Nanobody design against a DUF3006 domain protein

The target was a DUF3006 domain-containing protein from Psychrobacillus vulpis, possibly just one domain of it. The binding site ran along a helical stretch near its C-terminus and took in the tail beyond, a neighbouring loop and nearby strands.

Target sequence: MRKERSLVKWSKYTIDQFDKEIAVLLKYPEETEKLLLPRSQFNDTFQEGDIVHICKQNETYEIRQLKEETQHQKEKIQNLIEELKKNGGARHL

Starting nanobody: EVQLVESGGGLVQPGGSLRLSCAASGRLPSTGLLGWYRQAPGKGRELVAGIVTSTGTTGYADSVKGRFTISRDNAKNTLYLQMNSLRPEDTAVYYCAFRDVSGAPTLRDAIYYWGQGTLVTVSS

Here is the predicted structure of the unmutated complex.
Amino acid sequence: MRKERSLVKWSKYTIDQFDKEIAVLLKYPEETEKLLLPRSQFNDTFQEGDIVHICKQNETYEIRQLKEETQHQKEKIQNLIEELKKNGGARHL
Amino acid sequence: EVQLVESGGGLVQPGGSLRLSCAASGRLPSTGLLGWYRQAPGKGRELVAGIVTSTGTTGYADSVKGRFTISRDNAKNTLYLQMNSLRPEDTAVYYCAFRDVSGAPTLRDAIYYWGQGTLVTVSS
């Protein structure tokens, strides 16, 4: 199993912000590692907060939107808001 | 990993005020609930106030609405709880906590990071 699985290294990132010429990405989900890419790598369909899959090959990057994961993250946020409004607390875990 | 350190607890008379602070080490992930919980003697731990970190949406337990204000200074990575018009019933150990759902499949899979707690005693 030698192999070549190491040739394709996809990692997930959250798009933190677009700054004029730079996209700032944070490694998902811990967001402790930063990746800076040229803004030109991202067309107008990408938004801050999107979760993306990124692979580096030969000094270039391939970027794929993870639309279902982005939507799932938005749903979790909405569910947190609803829990907060309903009880203001209460449950011990 | 994430460490939370509370400060500002103490002894105060009824009607008094205290401000609690919670310093977080490192960056908190963007998806979660940052909040203050309290536990009175012989009772369970309850959420007092929280902020959804990605949106800034706040919420409060009914028992503290109008008296307590939660706020966050993102630049200092610090959470505050301003407690006014304190009552003996507010006596408890207050905990800062972060409910991290960034990588969790559902909210039930959240990881909680707790501070050590700070004691607030409201007594004459």
């Amino acid at each position: 199993m030698r192999k070549e699985r190491s040739l394709v290294k996809w990692s997930k990132y959250t798009i933190d912000q677009f700054d004029k010429e730079i996209a700032v990405l944070l490694k998902y989900p811990e967001e402790t590692e930063k990746l800076l890419l040229p803004r030109s790598q991202f067309n107008d369909t990408f938004q801050e907060g999107d979760i993306v899959h990124i692979c580096k090959q030969n000094e270039t990057y391939e970027i794929r939107q993870l639309k279902e994961e982005t939507q799932h993250q938005k749903e979790k946020i909405q569910n947190l808001i609803e829990e907060l409004k309903k009880n203001g607390g209460a449950r011990h875990l | 990993e994430v460490q939370l350190v509370e400060s500002g607890g103490g002894l105060v008379q009824p009607g008094g005020s205290l401000r609690l602070s919670c310093a977080a080490s490192g960056r908190l992930p963007s998806t979660g609930l940052l909040g203050w919980y309290r536990q009175a003697p012989g009772k369970g731990r309850e959420l007092v106030a929280g902020i959804v970190t990605s949106t800034g949406t706040t919420g409060y337990a009914d028992s503290v609405k109008g008296r307590f204000t939660i706020s966050r200074d993102n630049a200092k990575n610090t959470l505050y709880l301003q407690m006014n018009s304190l009552r003996p019933e507010d006596t408890a150990v207050y905990y800062c906590a972060f409910r991290d759902v960034s990588g969790a499949p559902t909210l039930r899979d959240a990881i909680y990071y707790w501070g050590q707690g700070t004691l607030v005693t409201v007594s004459s």

Residues are numbered sequentially along each chain, with no antibody scheme. Every structure and outcome here came from computer prediction rather than experiment.

Round 1. Changing threonine 31 to alanine in CDR1 and serine 54 to lysine in CDR2 made the modelled interaction stronger. Ala31 gave up threonine's hydrogen bond and packing with target Gln73 but stayed against Ile77. Lys54 also packed on Ile77, which serine had only grazed, and binder Thr55 reached target Ile81. Better coverage of these hydrophobic helix residues may have helped, though neither edit could be credited alone. Both entered the working design.

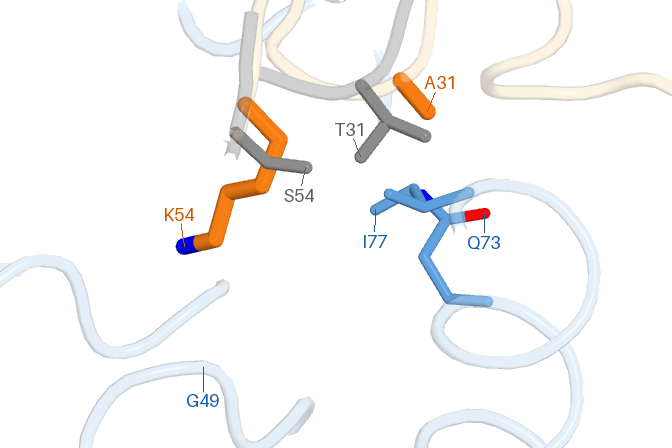
Threonine 31 to alanine and serine 54 to lysine near target Gln73 and Ile77, with old side chains gray, new ones orange and target residues blue. Here and below, any dashes link polar atoms that lie close in one sampled model; the text follows the consensus of the predictions, so the two can differ.

Round 2. With serine 30 to arginine in CDR1, the modelled interaction strengthened. Serine had hydrogen-bonded to target Glu31. Arginine formed salt bridges with Asp16 and Glu31, packed on Leu26 and made a backbone hydrogen bond with Glu30, while binder Lys54 also paired with Glu31. A long, positive side chain appeared to suit this acidic patch, and the edit was kept.

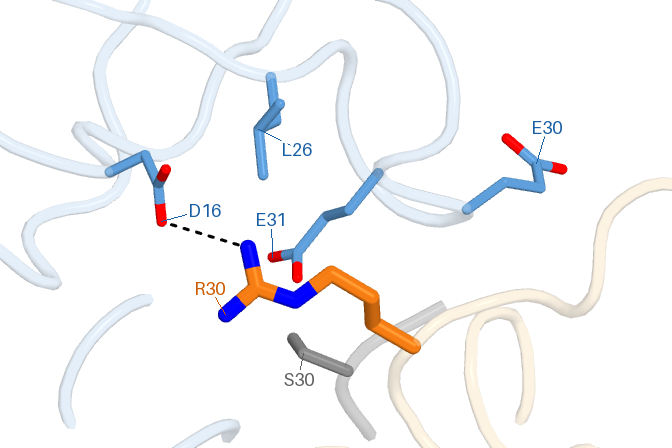
Serine 30 to arginine, with target Asp16, Leu26, Glu30 and Glu31.

Round 3. Valine 101 to glutamine in CDR3 weakened the modelled interaction. The backbone hydrogen bond to target Lys76 survived, but packing moved from Lys76 to Leu80, and binder Pro105 lost its backbone hydrogen bond to target His72. The longer, polar side chain may have unsettled the loop against the helix. Valine stayed.

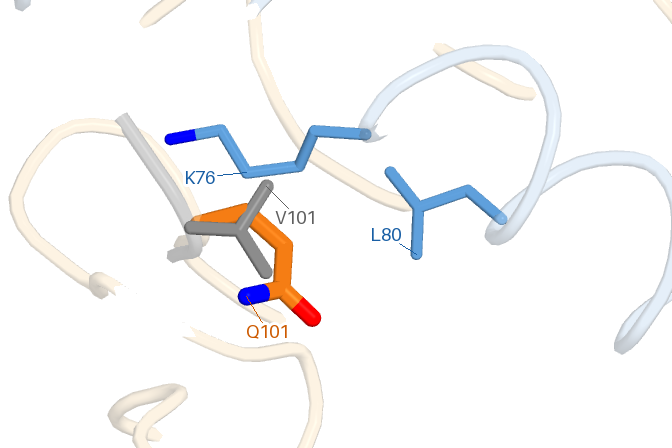
Valine 101 to glutamine beside target Lys76 and Leu80.

Round 4. Arginine 30 to lysine in CDR1, together with glycine 59 to aspartate in CDR2, left the modelled interaction much weaker. Lysine held on to target Asp16 and Leu26 but lost Glu30 and Glu31. Asp59 pressed against target Leu84 and Lys85, where glycine had only brushed Leu84, and binder Pro105 let go of His72. Either the loss of arginine's broad charged group or a carboxylate beside leucine could have been costly. Both edits were dropped.

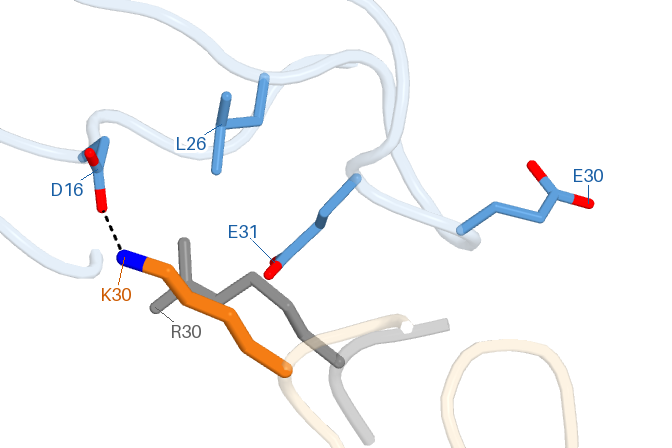
Arginine 30 to lysine, with target Asp16, Leu26, Glu30 and Glu31.

Round 5. After serine 102 to arginine in CDR3, the modelled interaction was far weaker. Serine had rested on target Pro29, whereas arginine formed a salt bridge with Glu31. CDR1 gained a salt bridge to target Asp16 but lost packing on Leu26, Glu30 and Thr32. The new charge pairs probably did not repay that disturbance, and serine remained.

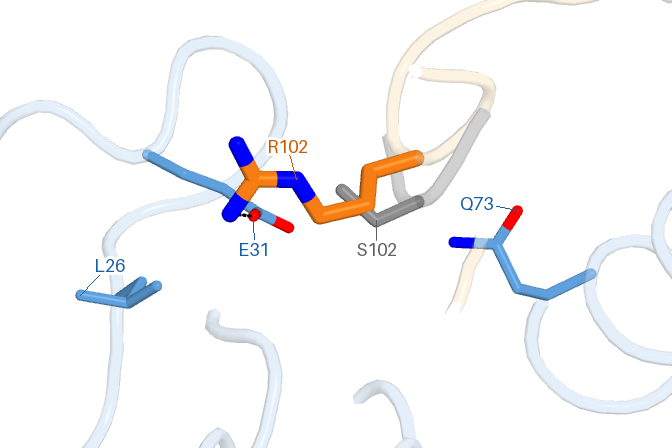
Serine 102 to arginine near target Leu26, Glu31 and Gln73, with the old binder laid onto the new pose.

Round 6. Threonine 57 to serine in CDR2 left the modelled interaction essentially unchanged. Both residues packed on target Ile81, so threonine's extra methyl group seemed to matter little. The working design retained threonine.

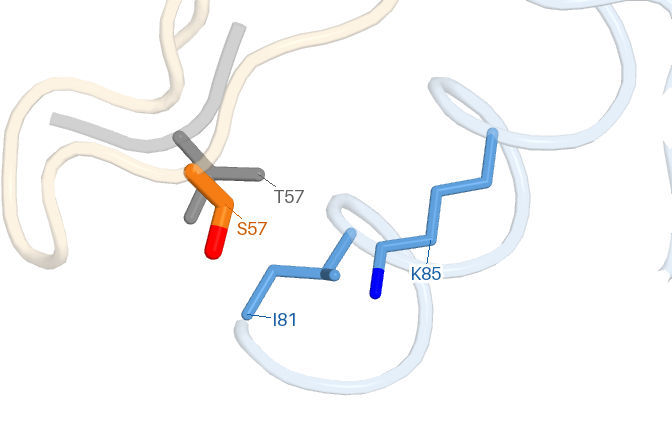
Threonine 57 to serine beside target Ile81 and Lys85.

Round 7. Glycine 103 to aspartate in CDR3 made no real difference to the modelled interaction. Aspartate leaned on target Pro29, which glycine had scarcely reached, but found no charged partner. There was apparently room for a side chain without much reward for it, and the edit was not adopted.

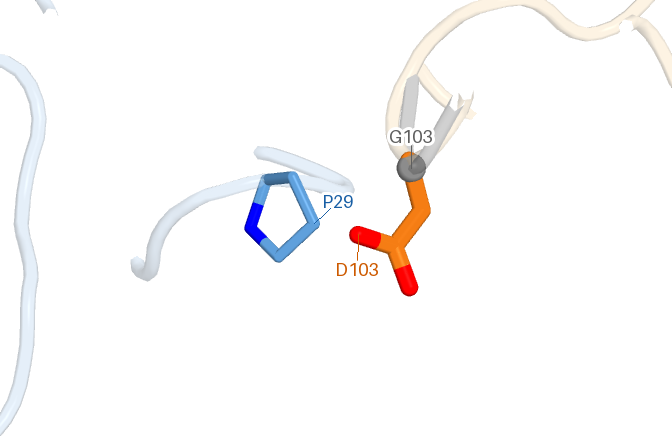
Glycine 103 to aspartate next to target Pro29.

Round 8. Proline 29 to tryptophan in CDR1 gave a stronger modelled interaction. Proline had lain against target Glu30, while tryptophan packed on the strand residues Leu26 and Lys34. A leucine and the hydrocarbon stem of a lysine plausibly made a good bed for its ring. Binder Arg30 gave up Asp16 and Leu26, packing on target Glu30 and hydrogen-bonding to its backbone, and binder Ala31 regained contact with Ile77. Trp29 joined the working design.

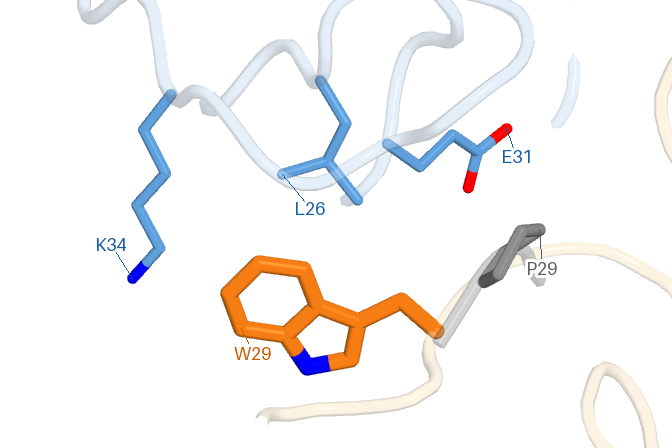
Proline 29 to tryptophan near target Leu26, Glu31 and Lys34, with the old binder laid onto the new pose.

Round 9. Combining arginine 30 to tyrosine in CDR1 with tyrosine 112 to tryptophan in CDR3 weakened the modelled interaction sharply. Tyr30 still packed on target Glu30 but lost the hydrogen bond and the Glu31 contact. Trp112 found no lasting partner, whereas tyrosine had packed on Leu93 in the target's tail. Binder Trp29 also came off Leu26 and Lys34. With losses at both ends of the site, the blame could not be divided, and neither edit was kept.

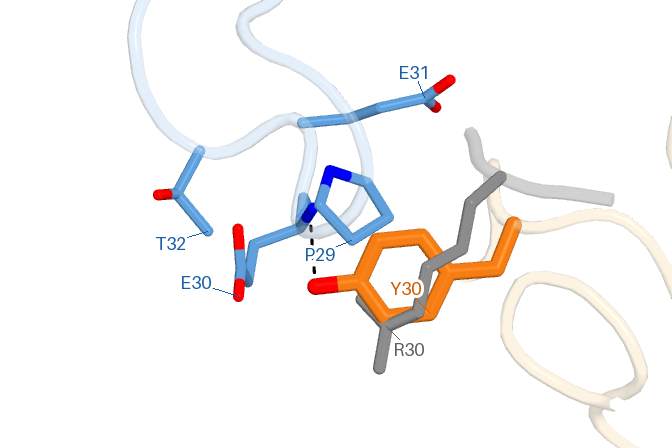
Arginine 30 to tyrosine along target Pro29, Glu30, Glu31 and Thr32.

Round 10. Glycine 32 to valine in CDR1 plus proline 105 to glutamine in CDR3 made the modelled interaction much weaker. Gly32 had sat just within reach of target Leu80, and Pro105 had made a backbone hydrogen bond to His72. The variant could not be placed reliably, so crowding at 32 and a floppier CDR3 were only guesses. The pair was discarded.

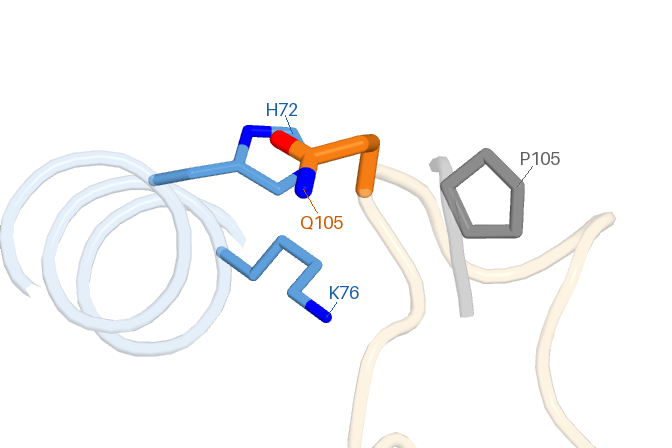
Proline 105 to glutamine near target His72 and Lys76, with the variant laid onto the earlier pose.

Round 11. Alanine 31 to tyrosine in CDR1 produced a far weaker modelled interaction. In place of alanine's packing on target Ile77, tyrosine hydrogen-bonded to Thr14 and Glu31 and packed on Tyr28, Pro29, Glu31 and Gln73. Binder Arg30 regained its salt bridges but lost its hydrogen bond to Glu30, and Trp29 left Leu26 and Lys34. The large ring seemed to win its contacts by displacing its neighbours, so alanine stayed.

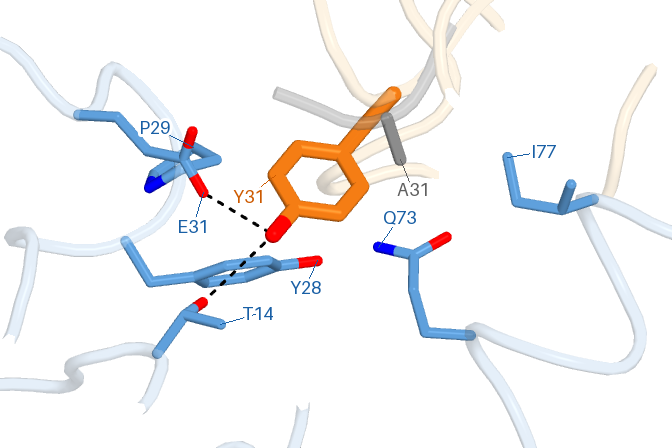
Alanine 31 to tyrosine among target Thr14, Tyr28, Pro29, Glu31, Gln73 and Ile77.

Round 12. When arginine 30 to glutamate in CDR1 was paired with arginine 99 to histidine in CDR3, the modelled interaction weakened greatly. Arg30 had lain against target Glu30 and Glu31, and Arg99 had packed on Leu80 and formed a salt bridge with Glu83. No trustworthy pose emerged. An acid facing acids could have been repelled, and histidine is shorter than arginine and mostly neutral. Both arginines were retained.

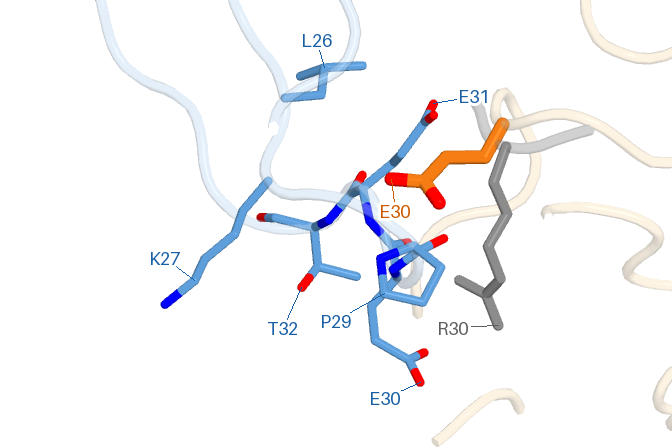
Arginine 30 to glutamate near target Glu30 and Glu31, with the variant laid onto the earlier pose.

Round 13. Glycine 50 to phenylalanine and valine 52 to isoleucine, both in CDR2, left a much weaker modelled interaction. Val52 had packed on target Leu80 and Ile81, with Gly50 just skimming Leu84. The variant's placement was uncertain, but the added bulk may not have fitted against the helix. Neither edit went forward.

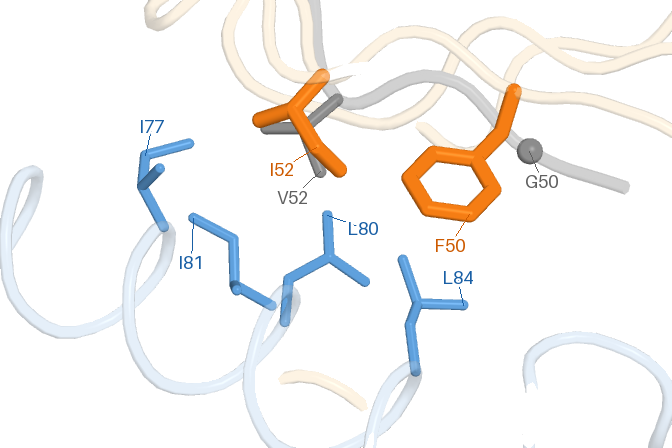
Glycine 50 to phenylalanine and valine 52 to isoleucine by target Ile77, Leu80, Ile81 and Leu84.

Round 14. Arginine 30 to serine in CDR1 with arginine 99 to leucine in CDR3 weakened the modelled interaction severely. There was no dependable pose to inspect. Leucine might preserve packing on target Leu80 but could not form the Glu83 salt bridge, and serine had already done worse than arginine at 30. The role of position 99 alone stayed unresolved, and both edits were set aside.

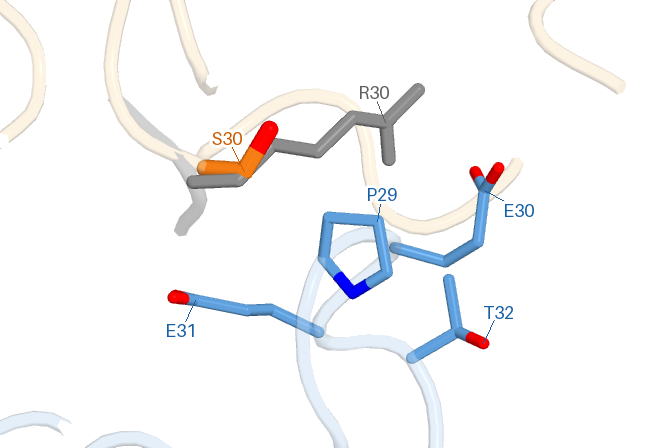
Arginine 30 to serine near target Glu30 and Glu31, with the variant laid onto the earlier pose.

Round 15. With alanine 104 to glutamine in CDR3, the modelled interaction became weaker. The backbone hydrogen bond to target Lys76 persisted, and the longer side chain added nothing. Over in CDR1, Trp29 lost target Leu26 and Lys34, a distant effect that the local contacts did not explain. Alanine was kept.

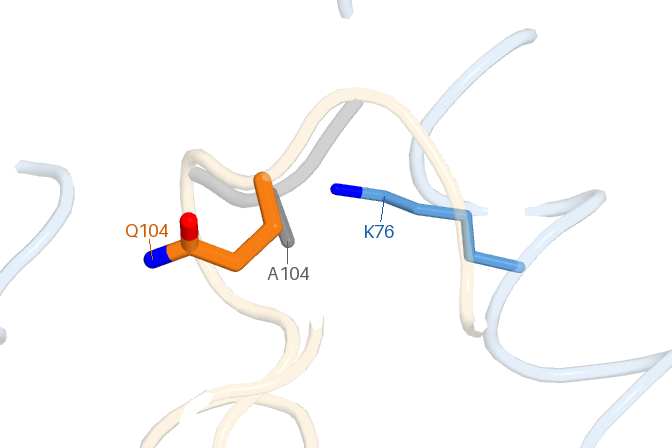
Alanine 104 to glutamine beside target Lys76.

Round 16. Glycine 32 to tryptophan in CDR1 made the modelled interaction far weaker. Where glycine had hardly met target Leu80, tryptophan packed on Gln73, Lys76, Ile77 and Leu80. However, binder Trp29 lost Leu26 and Lys34, and Arg30 lost its hydrogen bond to Glu30. The ring probably wedged CDR1 out of position, and glycine remained.

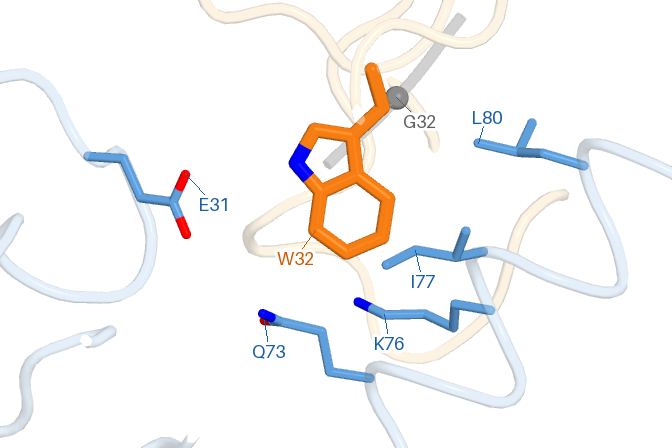
Glycine 32 to tryptophan among target Glu31, Gln73, Lys76, Ile77 and Leu80.

The best design overall was the one from round 8, carrying Trp29, Arg30, Ala31 and Lys54. Its modelled interaction was far stronger than the starting nanobody's, and its interface was predicted with confidence.

Final nanobody: EVQLVESGGGLVQPGGSLRLSCAASGRLWRAGLLGWYRQAPGKGRELVAGIVTKTGTTGYADSVKGRFTISRDNAKNTLYLQMNSLRPEDTAVYYCAFRDVSGAPTLRDAIYYWGQGTLVTVSS

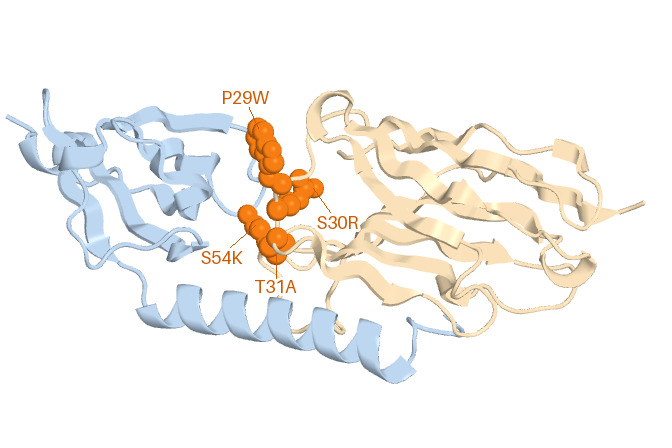
The final complex, with the target pale blue, the binder pale orange and the side chains that differ from the start as orange spheres.

On this target, the predictions favored close hydrophobic packing over Ile77, Leu80, Ile81 and Leu84, supplied by compact binder residues such as Ala31, Leu33, Val52, Thr55 and Thr57, along with Leu107. CDR3 held target His72 and Lys76 through backbone hydrogen bonds from Val101, Ala104 and Pro105, while Arg99 paired with Glu83. Binder Tyr37, Arg45, Tyr112 and Trp114 gathered around Leu93 in the target's tail.

Beside the helix, the predictions favored tryptophan at binder position 29, lying on target Leu26 and Lys34, and long, positive side chains facing the acidic loop. Arg30 had support from an isolated edit, while Lys54 was only tested alongside Ala31. They disfavored large rings at binder positions 31 and 32, longer polar side chains at 101, 102 and 104, and, less certainly, extra bulk at 50 and 52. New contacts were a poor trade when they came with CDR1 slipping from its place on the target.